The target was a cyanovirin-N domain-containing protein from Magnaporthaceae.

Target sequence: MSKMRCKWAICFLLGLGLCAAIDQRPMDDFGSSCDPRSIKVDGRHATAVCRTILGDLRCSRVDLTECIKNSYGSLQADPKESGPSFFQECFNCSNKPQTGGLATSAPTFLHCQCDPKTGAPRSNWPAAVMDINTVIDNIDGILQCNGRHGMLWHGC

Starting minibinder: MMSIRAEYREAMRELMDLFREMREKGIDISPLLKIWLEVTKNMTLEEQIKFAKGFIEFLKKILEEKQ

In silico complex, binder last:
């Protein structure tokens, strides 16, 4: 019994104090494995300094136009590249921490104003917000967006 | 029901945990990471999931033989 996992039936050991995360596993997700101060959205790209499997730090960037679209004024994942990218149809984009969360938390929330396809002028385009942690992964220190590989970068 | 996105993340979690275990046991994982990156660079999510499942089983057999 050298390996213990927090599963439904094995979290009765009072002395461990580690059984709160049933069916949860530590993840190398983008929001928790990259330096929050390095996470930036700049134009159509996201960049970050992220931890590799070997424990090193690696700067990379990924093109968000390959995985995020505007859907009638809202940001959505685009796993099939089925429409115009958010970069063509949104403006005033920035990345911020979760609203109401800690200011030092990972700024994975992409905020833009996006074309609702109603003929409204850009000044009246609605706000759109998306947590890009739902579509970006850190794979051995290289960002991916919906499986599209990023690349090493030096501008972190 | 698990989405394609969630299935991908589960497969990646399992693969990365396996690489970490292999590294802890002294296996050089650098060439295995290079194989993963090179093979998958032009794959869709569905293709990556399918390849990952086979790759994980292969690595598990290597790890079992080293124990």
């Amino acid at each position: 019994m050298s390996k213990m996992r927090c599963k439904w039936a094995i979290c009765f050991l009072l002395g461990l104090g580690l059984c709160a995360a049933i069916d949860q596993r530590p993840m190398d997700d983008f929001g928790s494995s990259c330096d929050p101060r390095s996470i930036k959205v700049d134009g159509r790209h996201a960049t970050a300094v992220c931890r590799t499997i070997l424990g090193d730090l690696r700067c990379s960037r990924v093109d968000l136009t390959e995985c995020i679209k505007n859907s009638y004024g809202s940001l959505q994942a685009d796993p099939k590249e089925s429409g115009p990218s958010f970069f063509q149809e949104c403006f005033n984009c920035s990345n911020k921490p979760q609203t109401g969360g800690l200011a030092t938390s990972a700024p994975t929330f992409l905020h833009c104003q996006c074309d609702p396809k109603t003929g409204a002028p850009r000044s009246n385009w609605p706000a759109a917000v998306m947590d890009i942690n739902t579509v970006i992964d850190n794979i051995d220190g290289i960002l991916q967006c919906n499986g599209r590989h990023g690349m090493l970068w030096h501008g972190c | 029901m698990m989405s394609i996105r969630a299935e991908y993340r589960e497969a990646m979690r399992e693969l990365m945990d396996l690489f970490r275990e292999m590294r802890e046991k002294g296996i050089d994982i650098s060439p295995l990471l290079k194989i993963w990156l090179e093979v998958t660079k032009n794959m869709t999510l569905e293709e990556q999931i399918k390849f990952a499942k086979g790759f994980i089983e292969f690595l598990k057999k290597i790890l079992e033989e080293k124990q």

All structures and binding outcomes here were computational predictions, and none was measured.

The first trial put histidine in place of the binder's Arg20, glutamate in place of Ser30 and leucine in place of Gln48. Arg20 had rested against target Ile53, Gln48 had hydrogen-bonded to the backbone of target Gly147, and Ser30 had no lasting partner. The set was expected to hurt, and no reliable binding pose emerged. Leucine's inability to keep the hydrogen bond may have contributed.

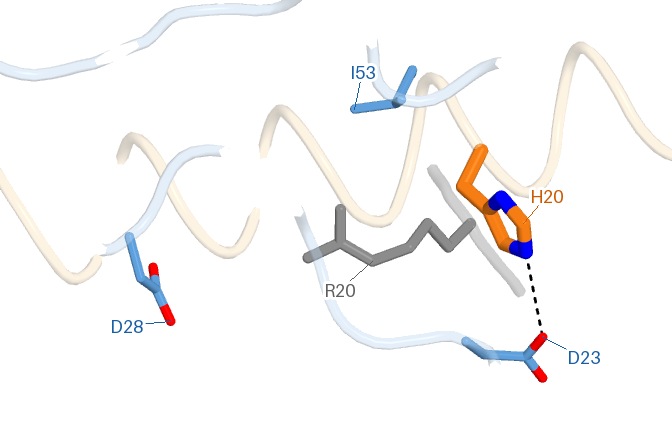
Histidine (orange) in place of Arg20 (gray), with target Asp23, Asp28 and Ile53 (blue). Here and below, any dashes link polar atoms that lie close in one sampled model; the text goes by what most predictions agree on, which may be fewer bonds.

Trial 2 placed methionine in place of Lys41, a second-helix residue that grazed target His149. No real difference was predicted, so the starting design remained the running best. Methionine also only brushed His149, suggesting that the charge mattered little.

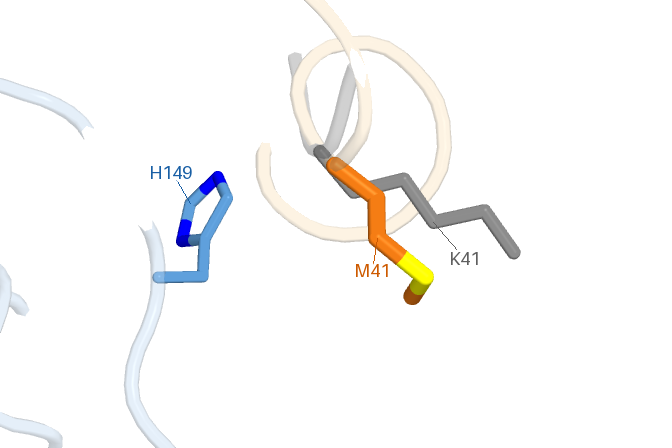
Methionine in place of Lys41, with target His149.

Trial 3 combined asparagine in place of Arg5, glutamate in place of Arg23 and tyrosine in place of Trp36. Arg5 had formed a salt bridge with target Asp137 and hydrogen bonds to the backbone of Thr134 and Val135. Arg23 had touched target Leu54, while Trp36 made no consistent contact. This was expected to hurt badly, and the binder could not be placed confidently. Asparagine, short and neutral, probably could not reproduce arginine's network.

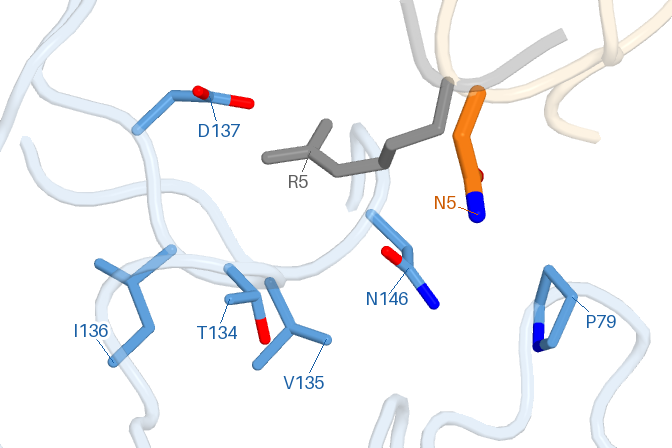
Asparagine in place of Arg5, with target Thr134, Val135 and Asp137.

Trial 4 brought tryptophan in place of Tyr8, methionine in place of Leu45 and alanine in place of Glu65. Tyr8 had hydrogen-bonded to target Gln144, Leu45 had lain against target Asn146 and Gly147, and Glu65 had no regular partner. The changes were expected to help and became the running best. Trp8 covered target Asp137, Ile139, Gln144 and Gly147, and Met45 kept leucine's contacts, although binder Arg9 lost two hydrogen bonds to the target backbone. The broader ring plausibly buried more surface, but it was not tested alone.

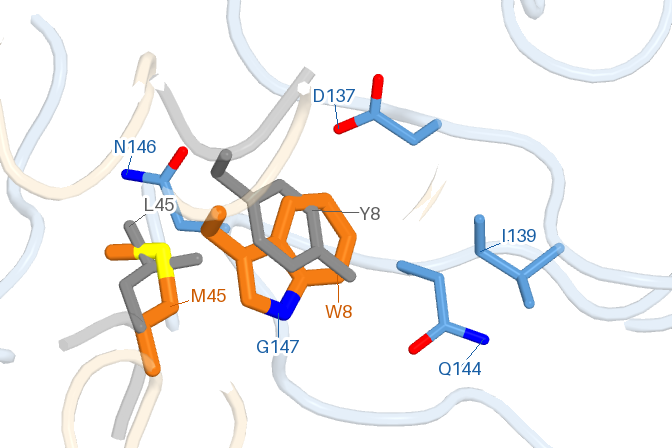
Tryptophan in place of Tyr8 and methionine in place of Leu45, with target Ile139, Gln144 and Gly147.

In trial 5 came asparagine in place of Trp8, threonine in place of Leu37 and tyrosine in place of Met45. Trp8 and Met45 had shared the patch around target Gly147, while Leu37 skimmed target His149. The combination was expected to hurt greatly. No trustworthy pose remained, perhaps because asparagine offered so much less packing surface than tryptophan.

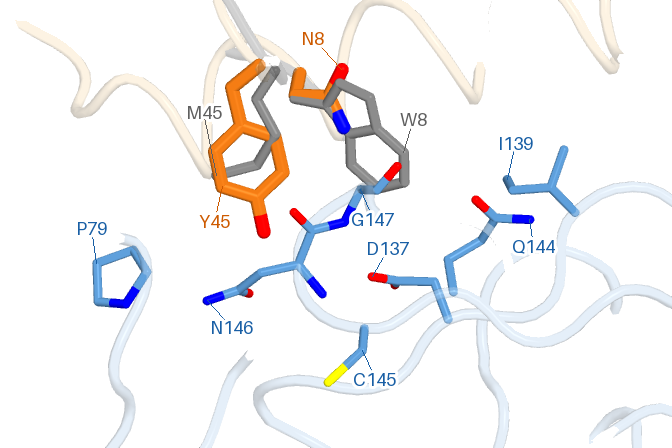
Tyrosine in place of Met45 and asparagine in place of Trp8, overlaid on the earlier pose, with target Ile139, Asn146 and Gly147.

Trial 6 used asparagine in place of Arg13, arginine in place of Met16 and threonine in place of Lys41. Arg13 had paired with target Asp28, Met16 had nestled against target Ile53 and Ile139, and Lys41 had grazed target His149. These were expected to hurt severely, leaving the pose uncertain. Forcing a charge against two isoleucines was a likely cost.

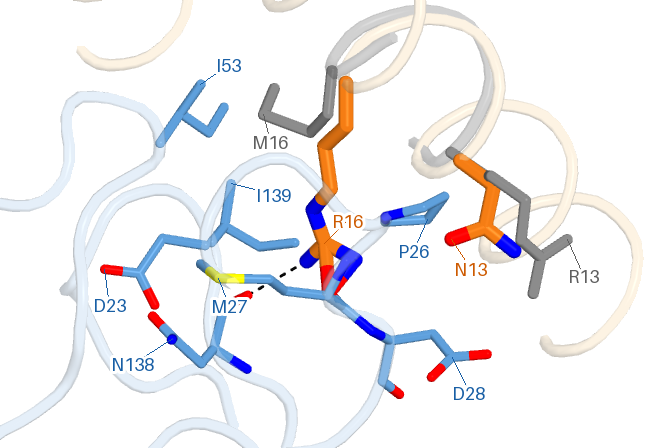
Arginine in place of Met16 and asparagine in place of Arg13, with target Asp28, Ile53 and Ile139.

Trial 7 put asparagine in place of Trp8, aspartate in place of Arg13 and methionine in place of Arg20. On the target, these first-helix residues had met the Ile139 patch, Asp28 and Met27, respectively, with Arg20 also near the like charge of target Arg25. The variant was expected to hurt binding greatly and had no dependable pose. Lost ring packing and repulsion between the new aspartate and Asp28 were both possible causes.

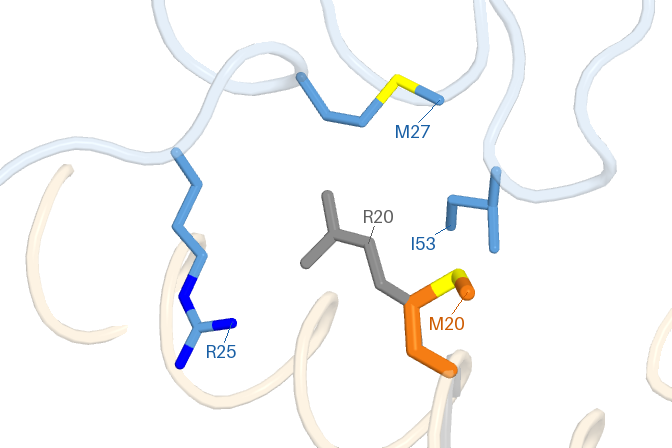
Methionine in place of Arg20, overlaid on the earlier pose, with target Arg25, Met27 and Ile53.

Trial 8 made one change, lysine in place of Arg23, which had leaned on target Leu54. It was expected to help and was carried forward. Lysine kept that contact and added a hydrogen bond to the backbone of target Ile53, while binder Lys41 settled against target His149. The shorter side chain may have positioned its charged tip better for that backbone.

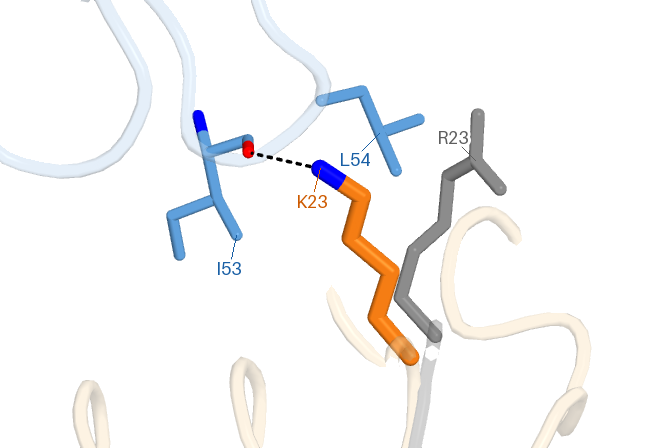
Lysine in place of Arg23, with target Ile53 and Leu54.

Trial 9 introduced serine in place of Asp17, leucine in place of Phe19 and histidine in place of Leu37. Asp17 had lacked a stable partner, Phe19 had touched target Ile53, and Leu37 had met target His149 through packing and a backbone hydrogen bond. Predicted binding hardly moved, and the running best stood. His37 hydrogen-bonded to target Asp140 and His149 and touched Ile142, but binder Thr40 lost its bond to His149. Leu19 still reached Ile53. Gains and losses may have cancelled.

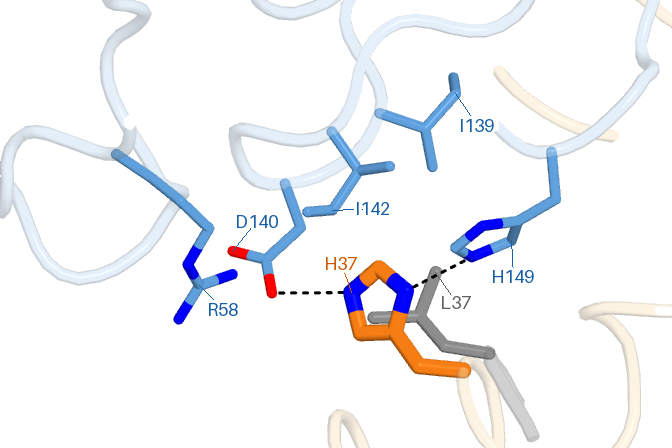
Histidine in place of Leu37, with target Asp140, Ile142 and His149.

Trial 10 set proline in place of Arg20 and lysine in place of both Leu33 and Leu37. In the running best, Arg20 had paired with target Asp28, Leu33 had contacted target Ile53 and Asp140, and Leu37 had met target His149. Together they were expected to hurt a great deal, and no convincing pose was found. Proline probably disturbed the first helix, and the lysines brought charge to packed positions.

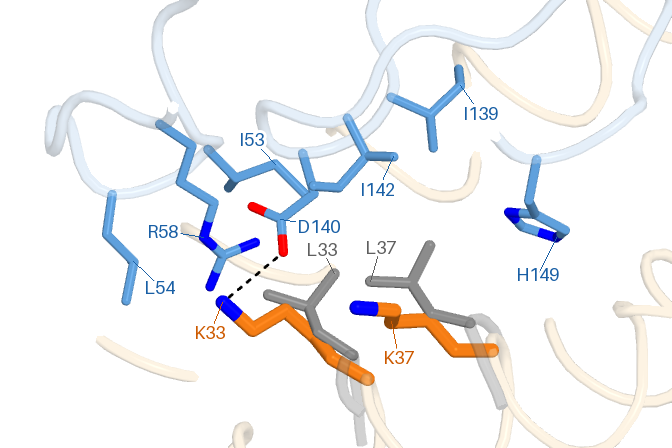
Lysine in place of Leu33 and Leu37, with target Ile53, Asp140 and His149.

Trial 11 joined serine in place of Asp17 and histidine in place of Leu37 with alanine in place of Thr40. Leu37 and Thr40 had both hydrogen-bonded to target His149, while Asp17 had been unengaged. This set was expected to help and became the running best. His37 hydrogen-bonded to target Asp140 and His149 and packed against both and Ile142. Ser17 reached target Pro26, and Ala40 scarcely met His149. Comparison with trial 9 suggested that shrinking residue 40, keeping Phe19, or both made the difference.

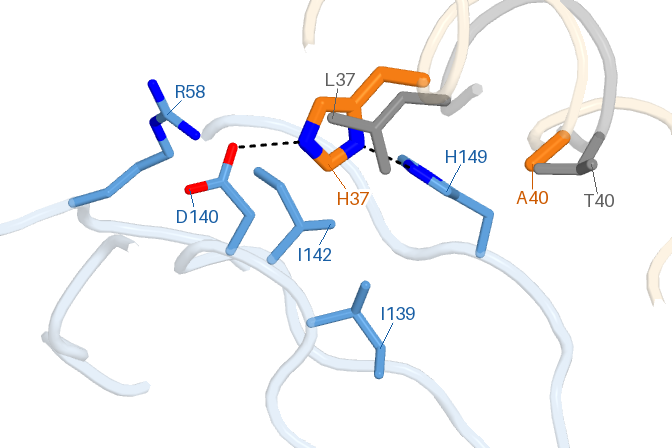
Histidine in place of Leu37 and alanine in place of Thr40, with target Asp140, Ile142 and His149.

Trial 12 tested leucine in place of Met12, lysine in place of Arg13 and aspartate in place of Glu21. Met12 had lain on target Ile139 and Arg13 on target Pro26, while Glu21 had no persistent contact. The changes were expected to hurt. Yet Leu12 still touched Ile139, and Lys13 met target Met27 and formed a salt bridge with Asp28, so the contacts did not explain the loss.

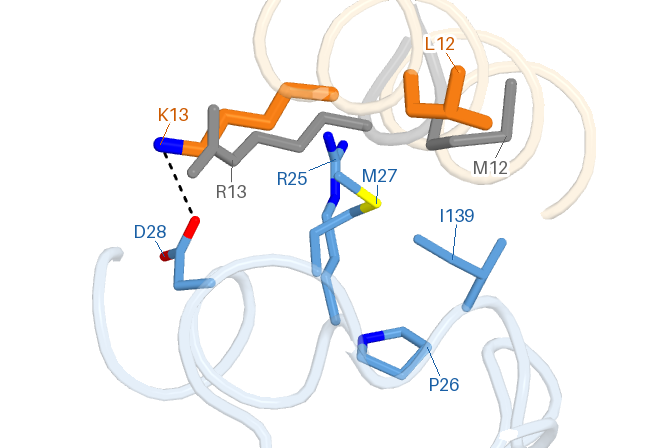
Lysine in place of Arg13 and leucine in place of Met12, with target Met27, Asp28 and Ile139.

Trial 13 had histidine in place of Arg9, tyrosine in place of Arg20 and arginine in place of Lys41. Arg9 had touched target Met27 and paired with Asp137, Arg20 had engaged target Pro26 and Ile53, and Lys41 had rested on target His149. They were expected neither to help nor to hurt, and were dropped. His9 hydrogen-bonded to Asp137 and Tyr20 lay against target Arg25 and Pro26, perhaps compensating for the arginines' interactions.

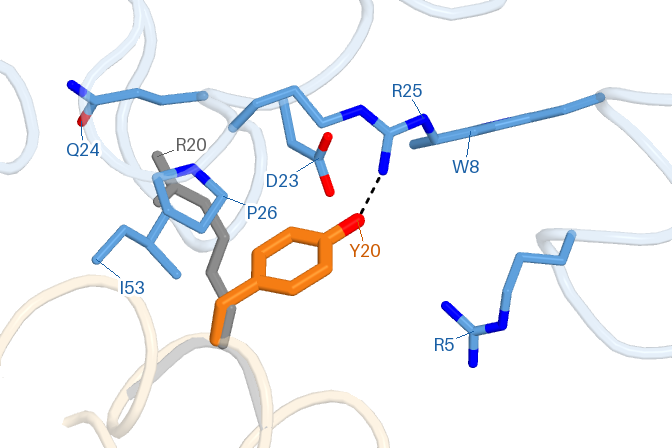
Tyrosine in place of Arg20, with the earlier binder overlaid on the new pose, and target Arg25, Pro26 and Ile53.

Trial 14 combined lysine in place of Arg13, aspartate in place of the unengaged Glu21 and valine in place of Ile29. Arg13 had touched target Pro26, and Ile29 target Leu54. Little effect was expected, and the running best stayed. Lys13 found no firm partner and Val29 only grazed Leu54. With two changes shared, this result pointed to Leu12 as the likely liability in trial 12, perhaps because a branched chain fitted less well than flexible methionine.

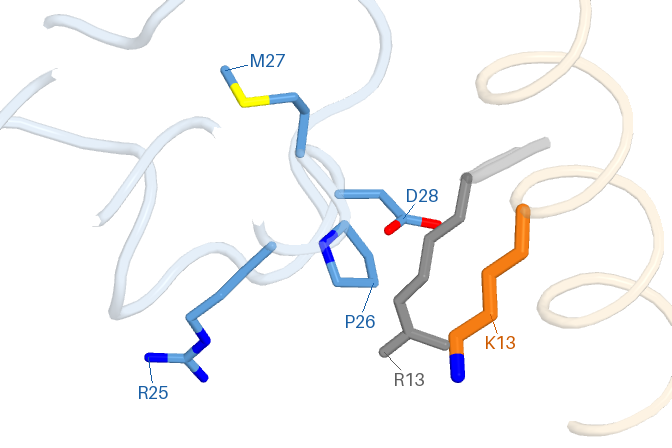
Lysine in place of Arg13, with target Arg25 through Asp28.

Trial 15 put threonine in place of Ser3, lysine in place of Arg13 and tyrosine in place of Arg20. Ser3 had sat in a loop without a regular target partner, and both arginines had contacted target Pro26. The prediction was essentially unchanged, so none was kept. Lys13 brushed target Pro26 and Met27 while Tyr20 met Arg25, suggesting a tolerant stretch of the target.

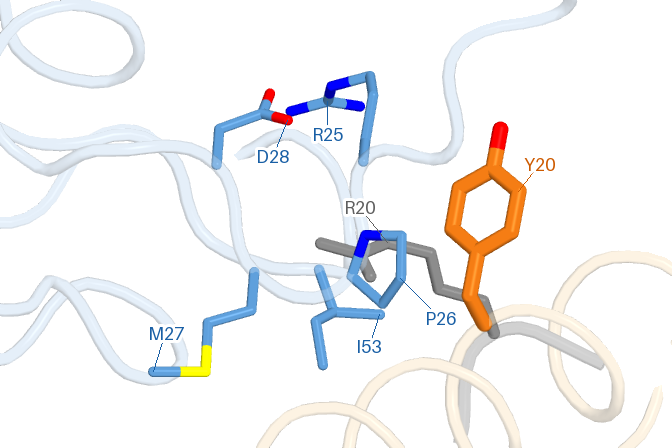
Tyrosine in place of Arg20, with target Arg25, Pro26 and Ile53.

Trial 16 brought lysine in place of Arg9, valine in place of Arg13 and phenylalanine in place of Arg20. Arg9 had paired with target Asp137, and the others had touched target Pro26. Binding was expected to stay about level, leaving the running best intact. Lys9 preserved the salt bridge, Val13 met target Met27 and Phe20 met Pro26, so nonpolar packing apparently sufficed along that loop.

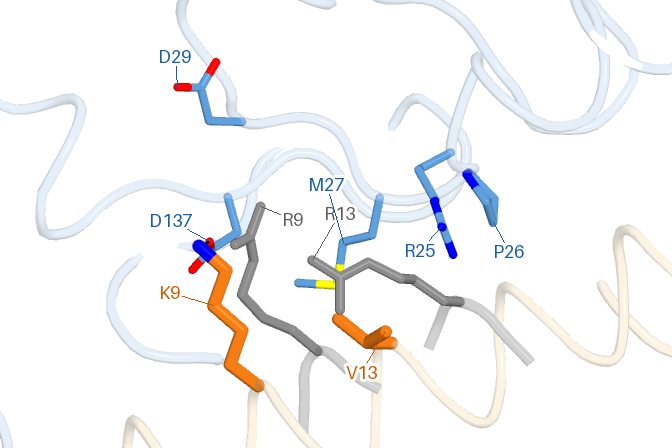
Lysine in place of Arg9 and valine in place of Arg13, with target Pro26, Met27 and Asp137.

Trial 17 used isoleucine in place of Arg13, leucine in place of Met16 and isoleucine in place of Leu33. Arg13 had contacted target Pro26, Met16 target Ile53 and Ile139, and Leu33 target Leu54 and Asp140. The set was expected to hurt. Ile13 kept Pro26, Leu16 retained both isoleucines and added Pro26, and Ile33 traded Leu54 for Ile53. These contacts gave no clear cause, though altered branching may have spoiled the fit.

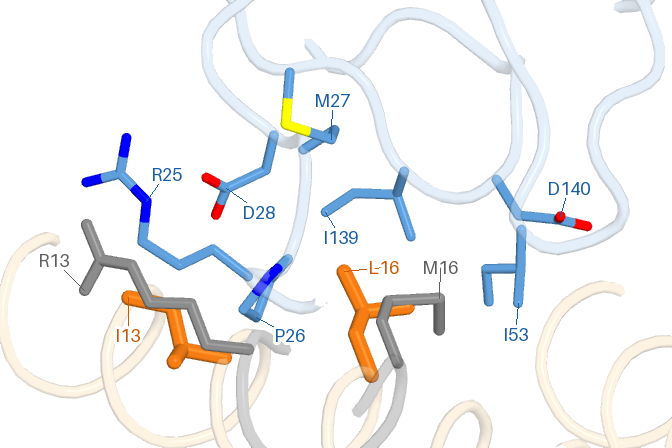
Leucine in place of Met16 and isoleucine in place of Arg13, with target Pro26, Ile53 and Ile139.

The best design overall came from trial 11 and carried Trp8, Ser17, Lys23, His37, Ala40, Met45 and Ala65. Its interface was modelled confidently, and it was predicted to bind far better than the starting design.

Final sequence: MMSIRAEWREAMRELMSLFREMKEKGIDISPLLKIWHEVAKNMTMEEQIKFAKGFIEFLKKILEAKQ

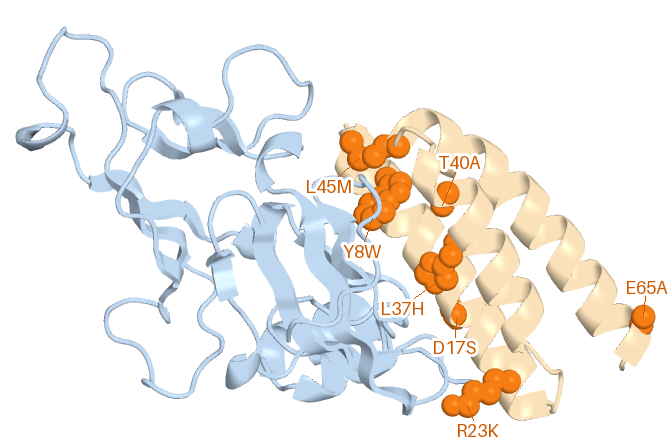
The final complex, with the target pale blue, the binder pale orange and the changed side chains as orange spheres.

Against this target, the predictions favored a nonpolar face on the binder's first helix: a broad aromatic ring at position 8 near target Ile139 and Gly147, methionines at 12 and 16 by Ile139, and phenylalanine at 19 by Ile53. Around it they favored polar anchors, with Arg5 and a hydrogen-bond donor at 9 facing target Asp137, Lys23 reaching the backbone of target Ile53, and Gln48 that of target Gly147. On the second helix, the preferred combination held Leu33, a small residue at 40, and histidine at 37 bridging target Asp140 and His149.

Binder positions 13, 20 and 41 accepted several side chains. The predictions disfavored sets that put short polar residues at 5 or 8, charge at 16 or 33, proline within the first helix, or leucine in place of Met12 or Met16, although none of those changes was tested alone.